# Swapping antibody side chains against a Niabella LuxR-family protein

An arginine in a loop, beside a helical surface rich in positive charge, was the most distinctive residue of this site on a LuxR-family regulatory protein from Niabella. The binder was an antibody Fv, with a heavy chain (HC) and a light chain (LC). All structures and binding outcomes here were computed, not measured.

Target sequence: MQTQSQWKVERLSEECILRVTMDISVDDIAALLVNDKSKIDLAKEMIRVRQPLFDALSVREKEILRLVIQPLSNKQVAGALNIALDTVKTHRKNLMRKLSCRSLKELMEYRVFYDG

Starting binder: VH: EVQLQESGPSLVKPSQTLSLTCSVTGDSITLGFWSWIRKFPGNKLEYMGYIDDEGDTDYHPSLKSRISITRDTSKNQYYLQLNSVTTEDTATYYCARDWLDYWGQGTSVTVSS VL: DIVLTQSPATLSVTPGDSVSLSCRASQSVSNYLHWYQQKSHESPRLLIKYASTLESGIPSRFSGSGSGTDFTLSINSVETEDFGMYFCQQDGDSPWTFGGGTKLEIK

Predicted structure:
Amino acid sequence: MQTQSQWKVERLSEECILRVTMDISVDDIAALLVNDKSKIDLAKEMIRVRQPLFDALSVREKEILRLVIQPLSNKQVAGALNIALDTVKTHRKNLMRKLSCRSLKELMEYRVFYDG
Amino acid sequence: EVQLQESGPSLVKPSQTLSLTCSVTGDSITLGFWSWIRKFPGNKLEYMGYIDDEGDTDYHPSLKSRISITRDTSKNQYYLQLNSVTTEDTATYYCARDWLDYWGQGTSVTVSS
Amino acid sequence: DIVLTQSPATLSVTPGDSVSLSCRASQSVSNYLHWYQQKSHESPRLLIKYASTLESGIPSRFSGSGSGTDFTLSINSVETEDFGMYFCQQDGDSPWTFGGGTKLEIK
Repeated sequence: MQTQSQWKVERLSEECILRVTMDISVDDIAALLVNDKSKIDLAKEMIRVRQPLFDALSVREKEILRLVIQPLSNKQVAGALNIALDTVKTHRKNLMRKLSCRSLKELMEYRVFYDG
Repeated sequence: EVQLQESGPSLVKPSQTLSLTCSVTGDSITLGFWSWIRKFPGNKLEYMGYIDDEGDTDYHPSLKSRISITRDTSKNQYYLQLNSVTTEDTATYYCARDWLDYWGQGTSVTVSS
Repeated sequence: DIVLTQSPATLSVTPGDSVSLSCRASQSVSNYLHWYQQKSHESPRLLIKYASTLESGIPSRFSGSGSGTDFTLSINSVETEDFGMYFCQQDGDSPWTFGGGTKLEIK
């Protein structure tokens, strides 16, 4: 049971309006606002940095990246594109280098440049 | 600070298997690409292969029949095995991170009877 | 395999001279060409990535230029710590390959 903060939640109407009431200090409000703004600014900066990297990819590289970040395994990508498994591995390595990614998790953050 | 350190025998007999260890501190081998490179007498460098964040490997085609790169994530170490060595495998062996931005200090290996 | 041909094989200079080192690829590597320095008894050190981008912590007297097949590493006003081997490396196509190196030595 946490006792560090108190808040209430009530449903106000059939239109799904929720009232959340909590007691927080003014300093706590300022810290929350700064933290959320910092996260938004970081996300904007990451998109700004990544957009040129994404735009520099070839059509083929973007096609492979789209499948990899579904995610699909290397074998599944090879099957979908009817190409050799070793060819997919080479493309994935080059994509990760070009996009400055060190993991599939980071690579999947490029989803924002597709379907959106 | 990221550091890579090679270890293993300095002398191996022809037809045996060369086994080397790369010990990594300051980073996790579960992220990025972890490579082996060798430098022959006469200053020729050869990229041998890597193991990636998911444990998949890729090897230089000329070595593919006799090379193996493996890892132990609990020790933060990765390994080179090169089977059926000859005197032409005499070289300084390096491990390196990702896109070759950090290298180990290198270990000299001589293949000789 | 993409062959990288470095020239000259040896370059003898006096500290303070400005020099250029050449790397020529047997086929286009776009800008996926990187430069390394290796001093005696040391491991290679990345200087320039993507043909022209200076790696963090590398002195600004180093610069790179070129694209496709012809690349140049330039050192403006060579310092005594700059002597050693210089290698180019490409990762635009598999397998990744290195040039044969240029030795920069004191005259």

Residues were numbered sequentially along each chain, without an antibody numbering scheme. In the starting model, target Arg102 formed salt bridges with HC Asp27 and Asp98 and hydrogen bonds with the backbone of HC Leu31 and Gly32. Aromatic binder residues lay against target Lys93, Met96, Arg97 and Lys98.

Each candidate was built from and compared with the reference, meaning the best design so far. Its swaps were carried forward only if it became the new reference.

## Candidate 1: HC G32N + LC Y50R

Consider HC G32N + LC Y50R, which greatly worsened predicted binding. HC Gly32 had bonded backbone to backbone with target Arg102, while LC Tyr50 only grazed target Arg97. The variant could not be placed reliably. Crowding at the glycine or repulsion of the new arginine could have been responsible.

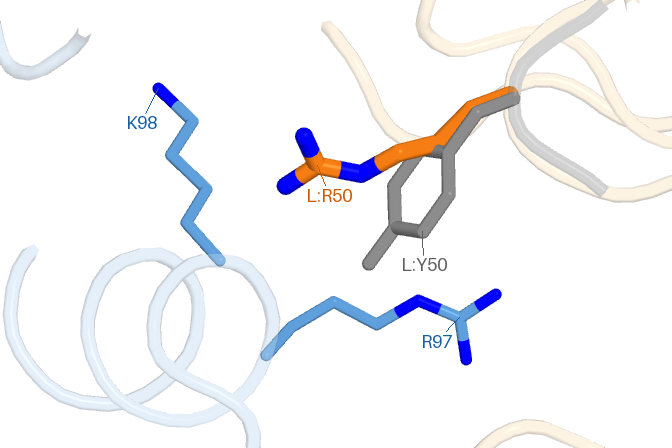
LC Y50R is overlaid on the reference pose near target Arg97 and Lys98, with the old side chain gray, the new one orange and target residues blue. These views use one predicted model apiece and draw its polar contacts as dashes; the discussion ignores those that don't recur across predictions.

## Candidate 2: HC D98S + LC Y32N

HC D98S + LC Y32N made the Fv bind worse in the prediction. HC Asp98 had paired with target Arg102, and LC Tyr32 had packed against and hydrogen-bonded to target Lys98. Neither replacement kept a stable contact, and HC Tyr47 lost its hydrogen bond to target Lys93. The cost could not be divided between the swaps.

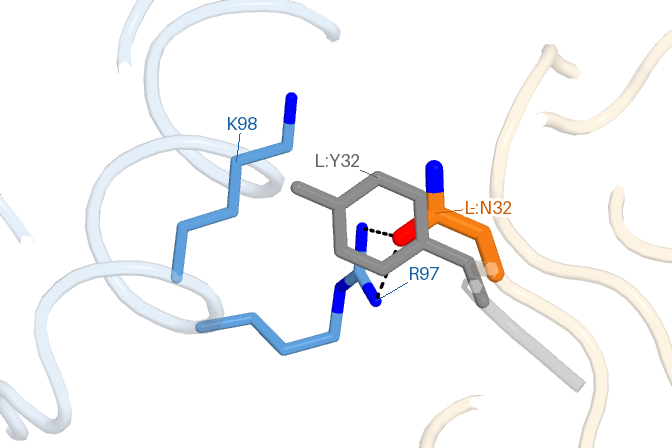
LC Y32N is shown beside target Arg97 and Lys98.

## Candidate 3: HC G32L + HC F33W

With HC G32L + HC F33W, the modelled association deteriorated sharply. HC Gly32 had met the backbone of target Arg102, and HC Phe33 had rested on target Lys93 and Met96. No dependable complex emerged, perhaps because the added bulk kept this loop from approaching the target.

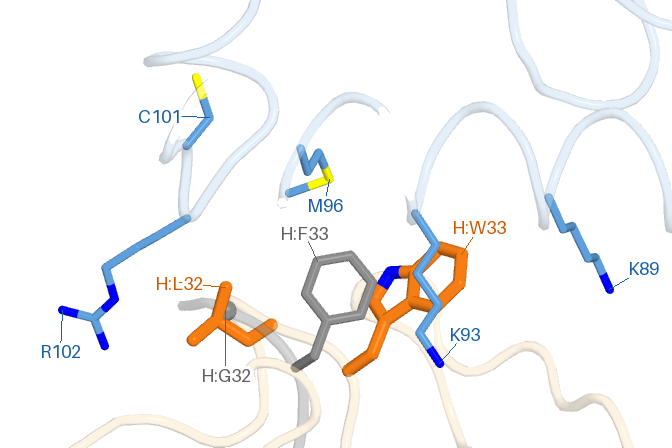
HC G32L + HC F33W is shown with target Lys93, Met96 and Arg102.

## Candidate 4: HC L31W

Within the binder, HC L31W decreased predicted affinity. Leucine had lain against target Arg102, whereas tryptophan settled on target Ser103 and the binder shifted. HC Tyr47, Asp53 and Lys64 lost their polar links to target Lys93, Leu104 and Asp86, respectively. New packing between LC Trp96 and target Arg97 apparently did not compensate.

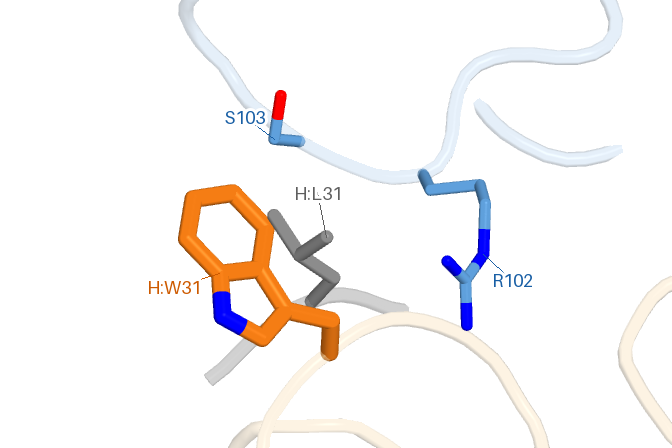
HC L31W appears beside target Arg102 and Ser103.

## Candidate 5: HC D98G + HC W99Y

The computed interaction of the HC D98G + HC W99Y variant lost strength against the reference. Tyrosine preserved tryptophan's packing on target Met96 and Arg97 and added hydrogen bonds to their backbones and that of target Cys101. The LC gained contacts too. However, glycine gave up the salt bridge to target Arg102 and HC Phe33 left target Met96, losses that may have outweighed those gains.

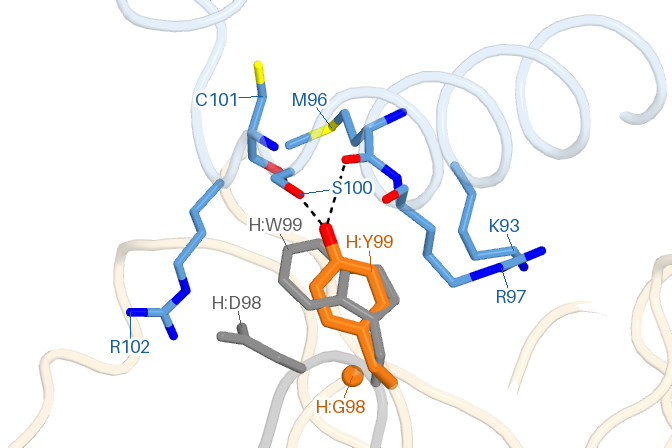
HC D98G + HC W99Y is drawn with target Met96, Arg97, Cys101 and Arg102.

## Candidate 6: HC R97W

Given HC R97W, the binder was expected to bind far worse. HC Arg97 had sat near the like charge of target Arg102, yet replacing it left no trustworthy pose. The bulky ring may have disturbed the base of CDR-H3, the loop carrying HC Asp98 and Trp99.

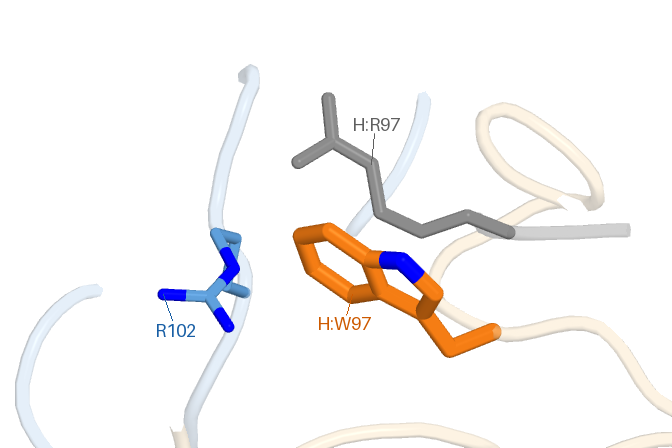
HC R97W is shown near target Arg102.

## Candidate 7: HC R97K

Consider HC R97K, which left predicted binding about the same. Lysine kept a positive charge near target Arg102, and HC Trp99 gained packing against target Lys93. Set beside the tryptophan result, this suggested that a flexible, basic side chain suited the position despite the nearby like charge. The reference kept its arginine.

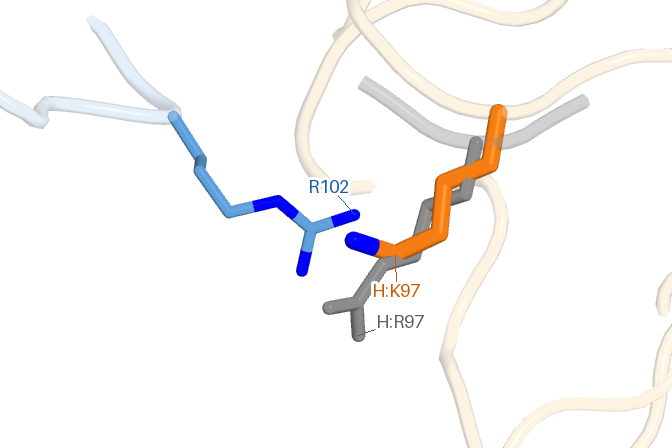
HC R97K is shown near target Arg102.

## Candidate 8: LC D91E + LC W96R

LC D91E + LC W96R made predicted binding much worse. LC Asp91 had formed a salt bridge with target Arg97, and LC Trp96 had leaned on target Lys93. The variant's placement was too uncertain to assign contacts. An arginine facing that lysine was a plausible cause, although the longer acid may also have fitted poorly.

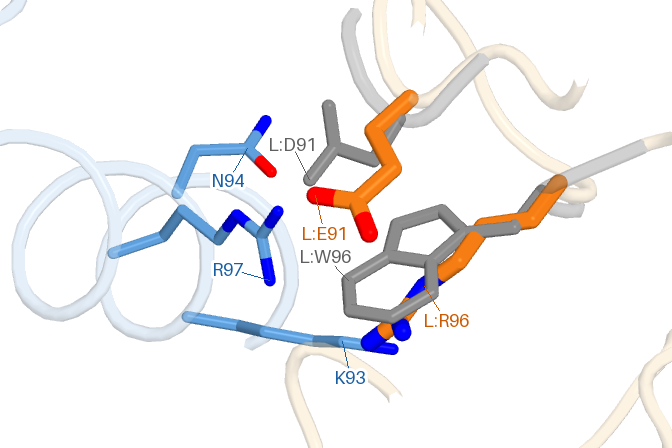
LC D91E + LC W96R is overlaid on the reference pose with target Lys93, Asn94 and Arg97.

## Candidate 9: HC G32S

With HC G32S, the predicted association deteriorated severely. Glycine had bonded to the backbone of target Arg102, and even small serine left no reliable binding geometry. This single swap suggested that the position needed either glycine's lack of a side chain or the unusual backbone angles it allows.

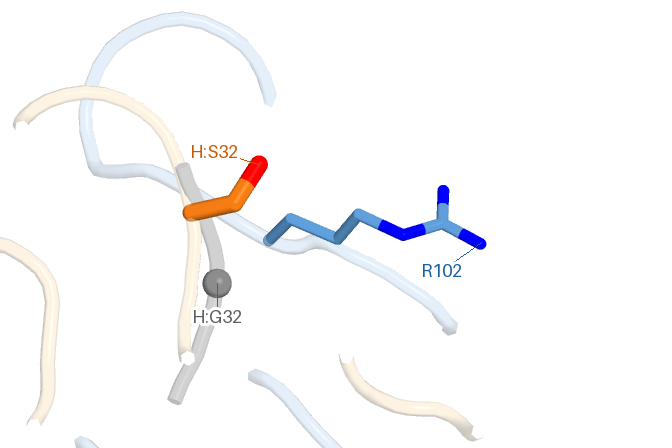
HC G32S appears beside target Arg102.

## Candidate 10: HC D98Y + HC W99T

The HC D98Y + HC W99T change greatly decreased computed affinity. It removed both the acid paired with target Arg102 and the broad ring covering target Met96 and Arg97. No convincing pose remained, and either swap could have contributed.

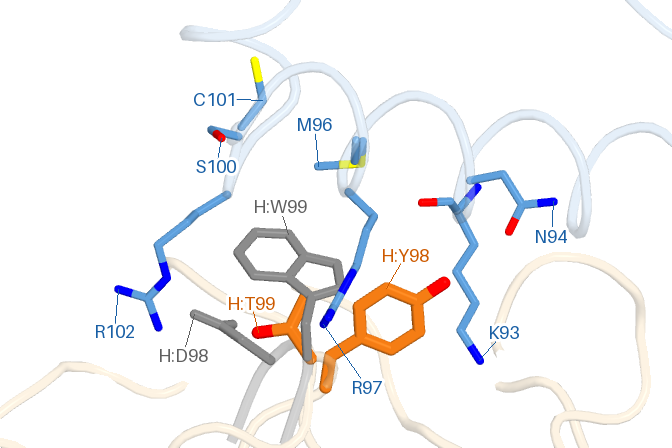
HC D98Y + HC W99T is laid onto the reference pose near target Met96, Arg97 and Arg102.

## Candidate 11: HC L31P + HC G32P

The HC L31P + HC G32P variant lost a great deal of predicted strength against the reference. Both original residues had engaged target Arg102 through their backbones. Proline lacks an amide hydrogen and restricts backbone rotation, so a distorted loop could explain why the variant found no clear placement.

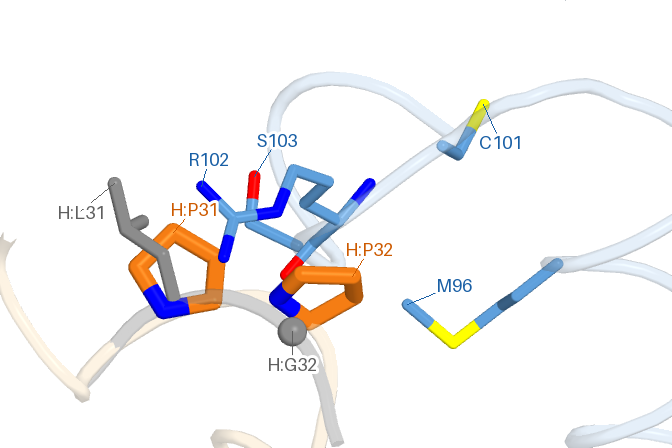
HC L31P + HC G32P is laid onto the reference pose near target Cys101, Arg102 and Ser103.

## Candidate 12: HC D27E

Given HC D27E, the binder was predicted to bind worse. Glutamate retained aspartate's salt bridge to target Arg102, so the contacts did not explain the decline. Conserving the charge was not enough here.

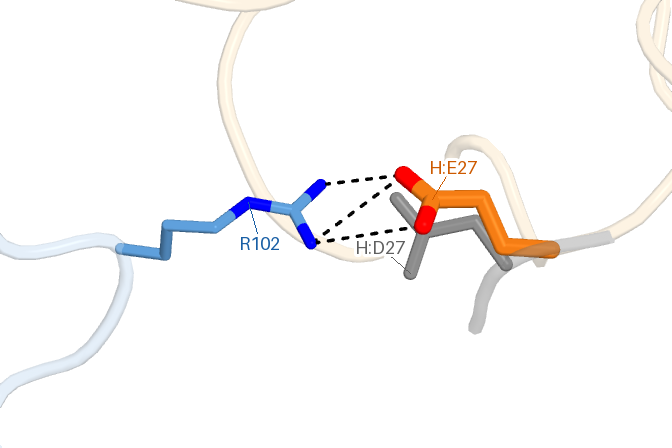
HC D27E is drawn with target Arg102.

## Candidate 13: HC D98Y

Consider HC D98Y, which by itself greatly worsened modelled binding. The salt-bridge partner of target Arg102 was gone, and the complex could not be positioned with confidence. Candidates carrying serine or glycine here had suffered less, hinting that bulk compounded the loss of charge, though those included other swaps.

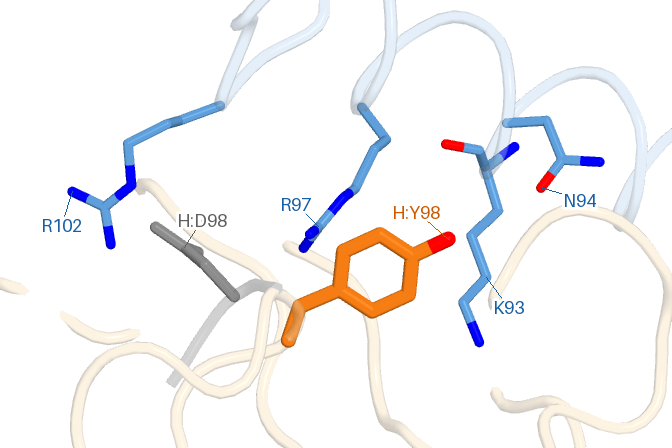
HC D98Y is overlaid on the reference pose with target Lys93, Asn94, Arg97 and Arg102.

## Candidate 14: HC L31I

HC L31I made the Fv a poorer binder in the prediction. Isoleucine still touched target Arg102, but the backbone hydrogen bond disappeared. HC Tyr47 let go of target Lys93, HC Trp99 traded target Met96 for Ser100, and LC Trp96 reached target Arg97. Branching closer to the backbone may have nudged the loop and its surroundings.

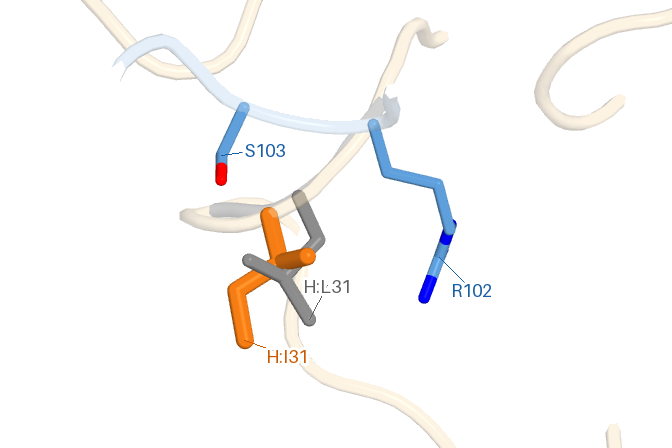
HC L31I appears beside target Arg102 and Ser103.

## Candidate 15: LC Y50W

With LC Y50W, the computed association deteriorated. Tyrosine had only brushed target Arg97, whereas tryptophan packed against target Val49, Leu53 and Ser100. The binder shifted, and target Lys93 lost HC Phe33, Tyr47 and Tyr50 while gaining a salt bridge to HC Asp52. The new contacts seemed not to repay the loss of that aromatic surround.

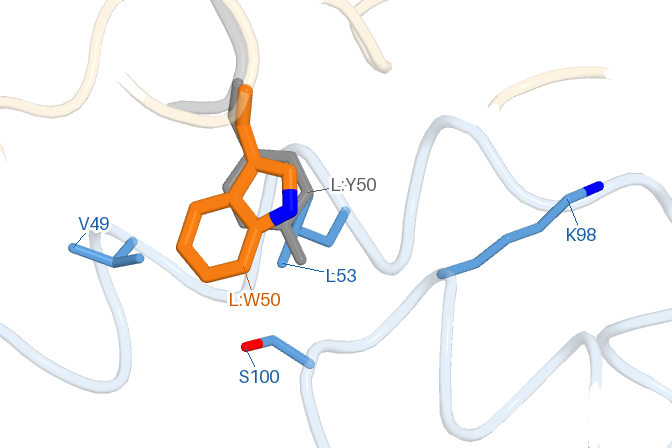
LC Y50W is shown with target Val49, Leu53, Lys98 and Ser100, with the reference binder laid onto the new pose.

## Candidate 16: LC Y32E

Within the binder, LC Y32E increased predicted affinity, and this candidate became the reference. Tyrosine's packing and hydrogen bond with target Lys98 gave way to a salt bridge between glutamate and target Arg97. An acid probably complemented this basic stretch of helix better than a neutral ring had.

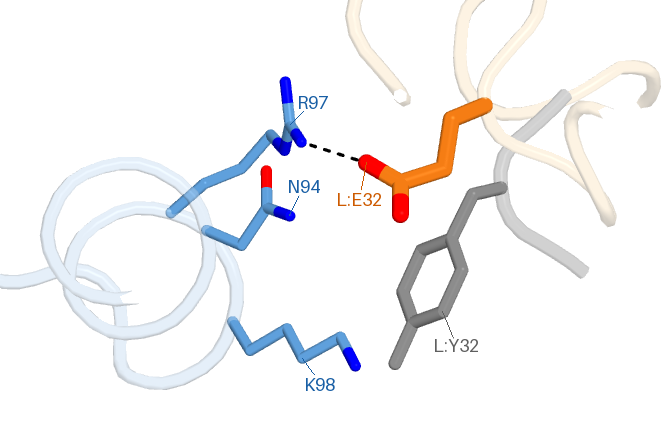
LC Y32E is drawn with target Asn94, Arg97 and Lys98.

## Candidate 17: HC L31Q + HC D58Y

The modelled interaction of the HC L31Q + HC D58Y variant gained strength over the reference, and both swaps were carried forward with LC Y32E. HC Asp58 had sat near the like charge of target Asp86. Tyrosine packed against that residue and kept contact with target Lys89, plausibly relieving repulsion. HC Gln31 lay against target Arg102 without leucine's backbone hydrogen bond.

Elsewhere, LC Tyr50 reached target Lys98 and LC Asp91 gained a backbone hydrogen bond to target Asn94, although LC Glu32 came near the like charge of target Glu61. Neither swap was tried alone, so neither could take the credit.

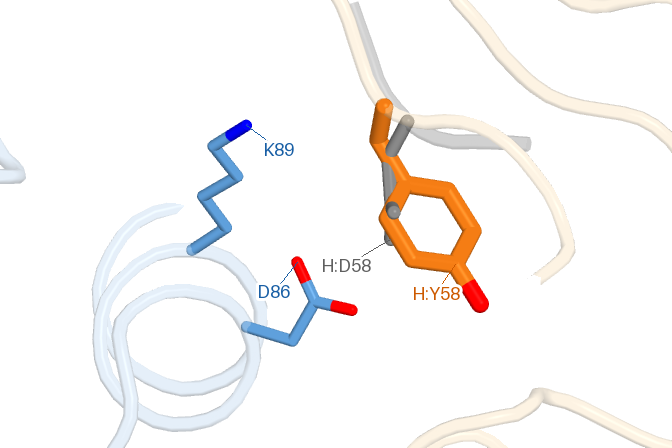
HC D58Y is shown beside target Asp86 and Lys89.

## Candidate 18: LC W96Y

Given LC W96Y, the binder was expected to bind better, and it became the reference. By this stage, LC Trp96 had hydrogen-bonded to target Thr90 and packed against both Thr90 and Lys93. Tyrosine kept the threonine contacts but dropped the lysine. The smaller ring may have fitted more comfortably, though the contacts alone did not explain the gain.

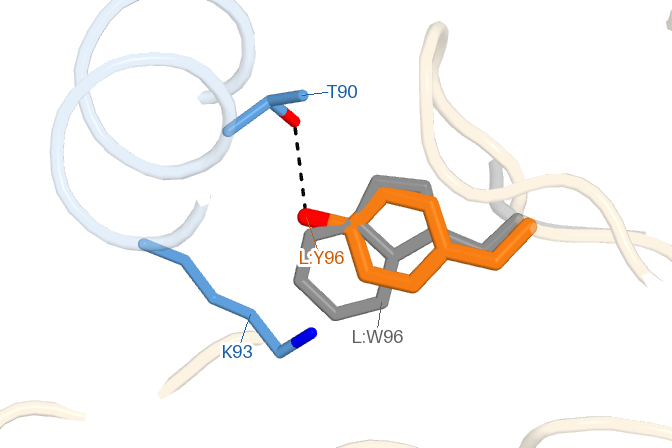
LC W96Y appears with target Thr90 and Lys93.

## The resulting design

The best design combined HC L31Q + HC D58Y + LC Y32E + LC W96Y. It was predicted to bind far better than the starting Fv, and its interface was modelled with confidence.

Final binder: VH: EVQLQESGPSLVKPSQTLSLTCSVTGDSITQGFWSWIRKFPGNKLEYMGYIDDEGDTYYHPSLKSRISITRDTSKNQYYLQLNSVTTEDTATYYCARDWLDYWGQGTSVTVSS VL: DIVLTQSPATLSVTPGDSVSLSCRASQSVSNELHWYQQKSHESPRLLIKYASTLESGIPSRFSGSGSGTDFTLSINSVETEDFGMYFCQQDGDSPYTFGGGTKLEIK

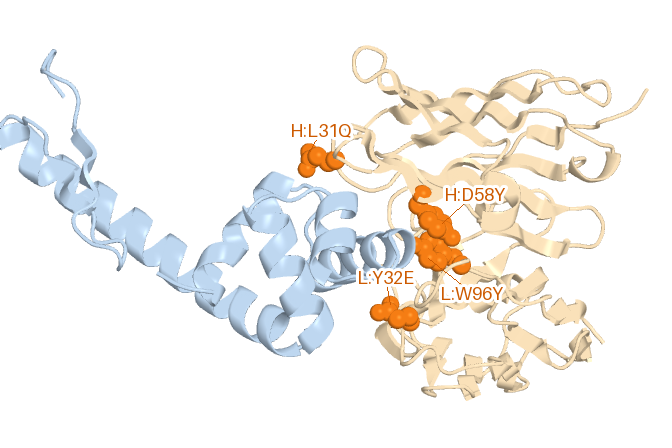
The whole final complex is shown with the target pale blue, the binder pale orange and side chains that differ from the start as orange spheres.

## What this target wanted from a binder

Around target Arg102, the predictions favored aspartates at HC 27 and 98 and glycine at HC 32. Every candidate that replaced this glycine fared far worse. HC 97 accepted arginine or lysine but not tryptophan. At HC 31, leucine did better than isoleucine or tryptophan, while glutamine was tested only alongside HC D58Y.

Along the basic helical surface, they favored acids supported by aromatic rings. In the final model, LC Glu32 had switched its salt bridge to target Lys98, LC Asp91 paired with target Lys93 and Arg97, and HC Asp52 and Asp53 paired with target Arg92. HC Phe33, HC Tyr50, HC Trp99 and LC Tyr50 supplied packing. Near target Thr90, tyrosine was preferred to tryptophan at LC 96, and the best design faced acidic target Asp86 with a neutral tyrosine at HC 58.

The predictions argued against prolines at HC 31 and 32 together, against losing the acid at HC 98, and against tryptophans at HC 31 or LC 50 that made new contacts while shifting the binder. Adding arginine opposite the basic helix also looked unfavorable, although that evidence came only from paired swaps.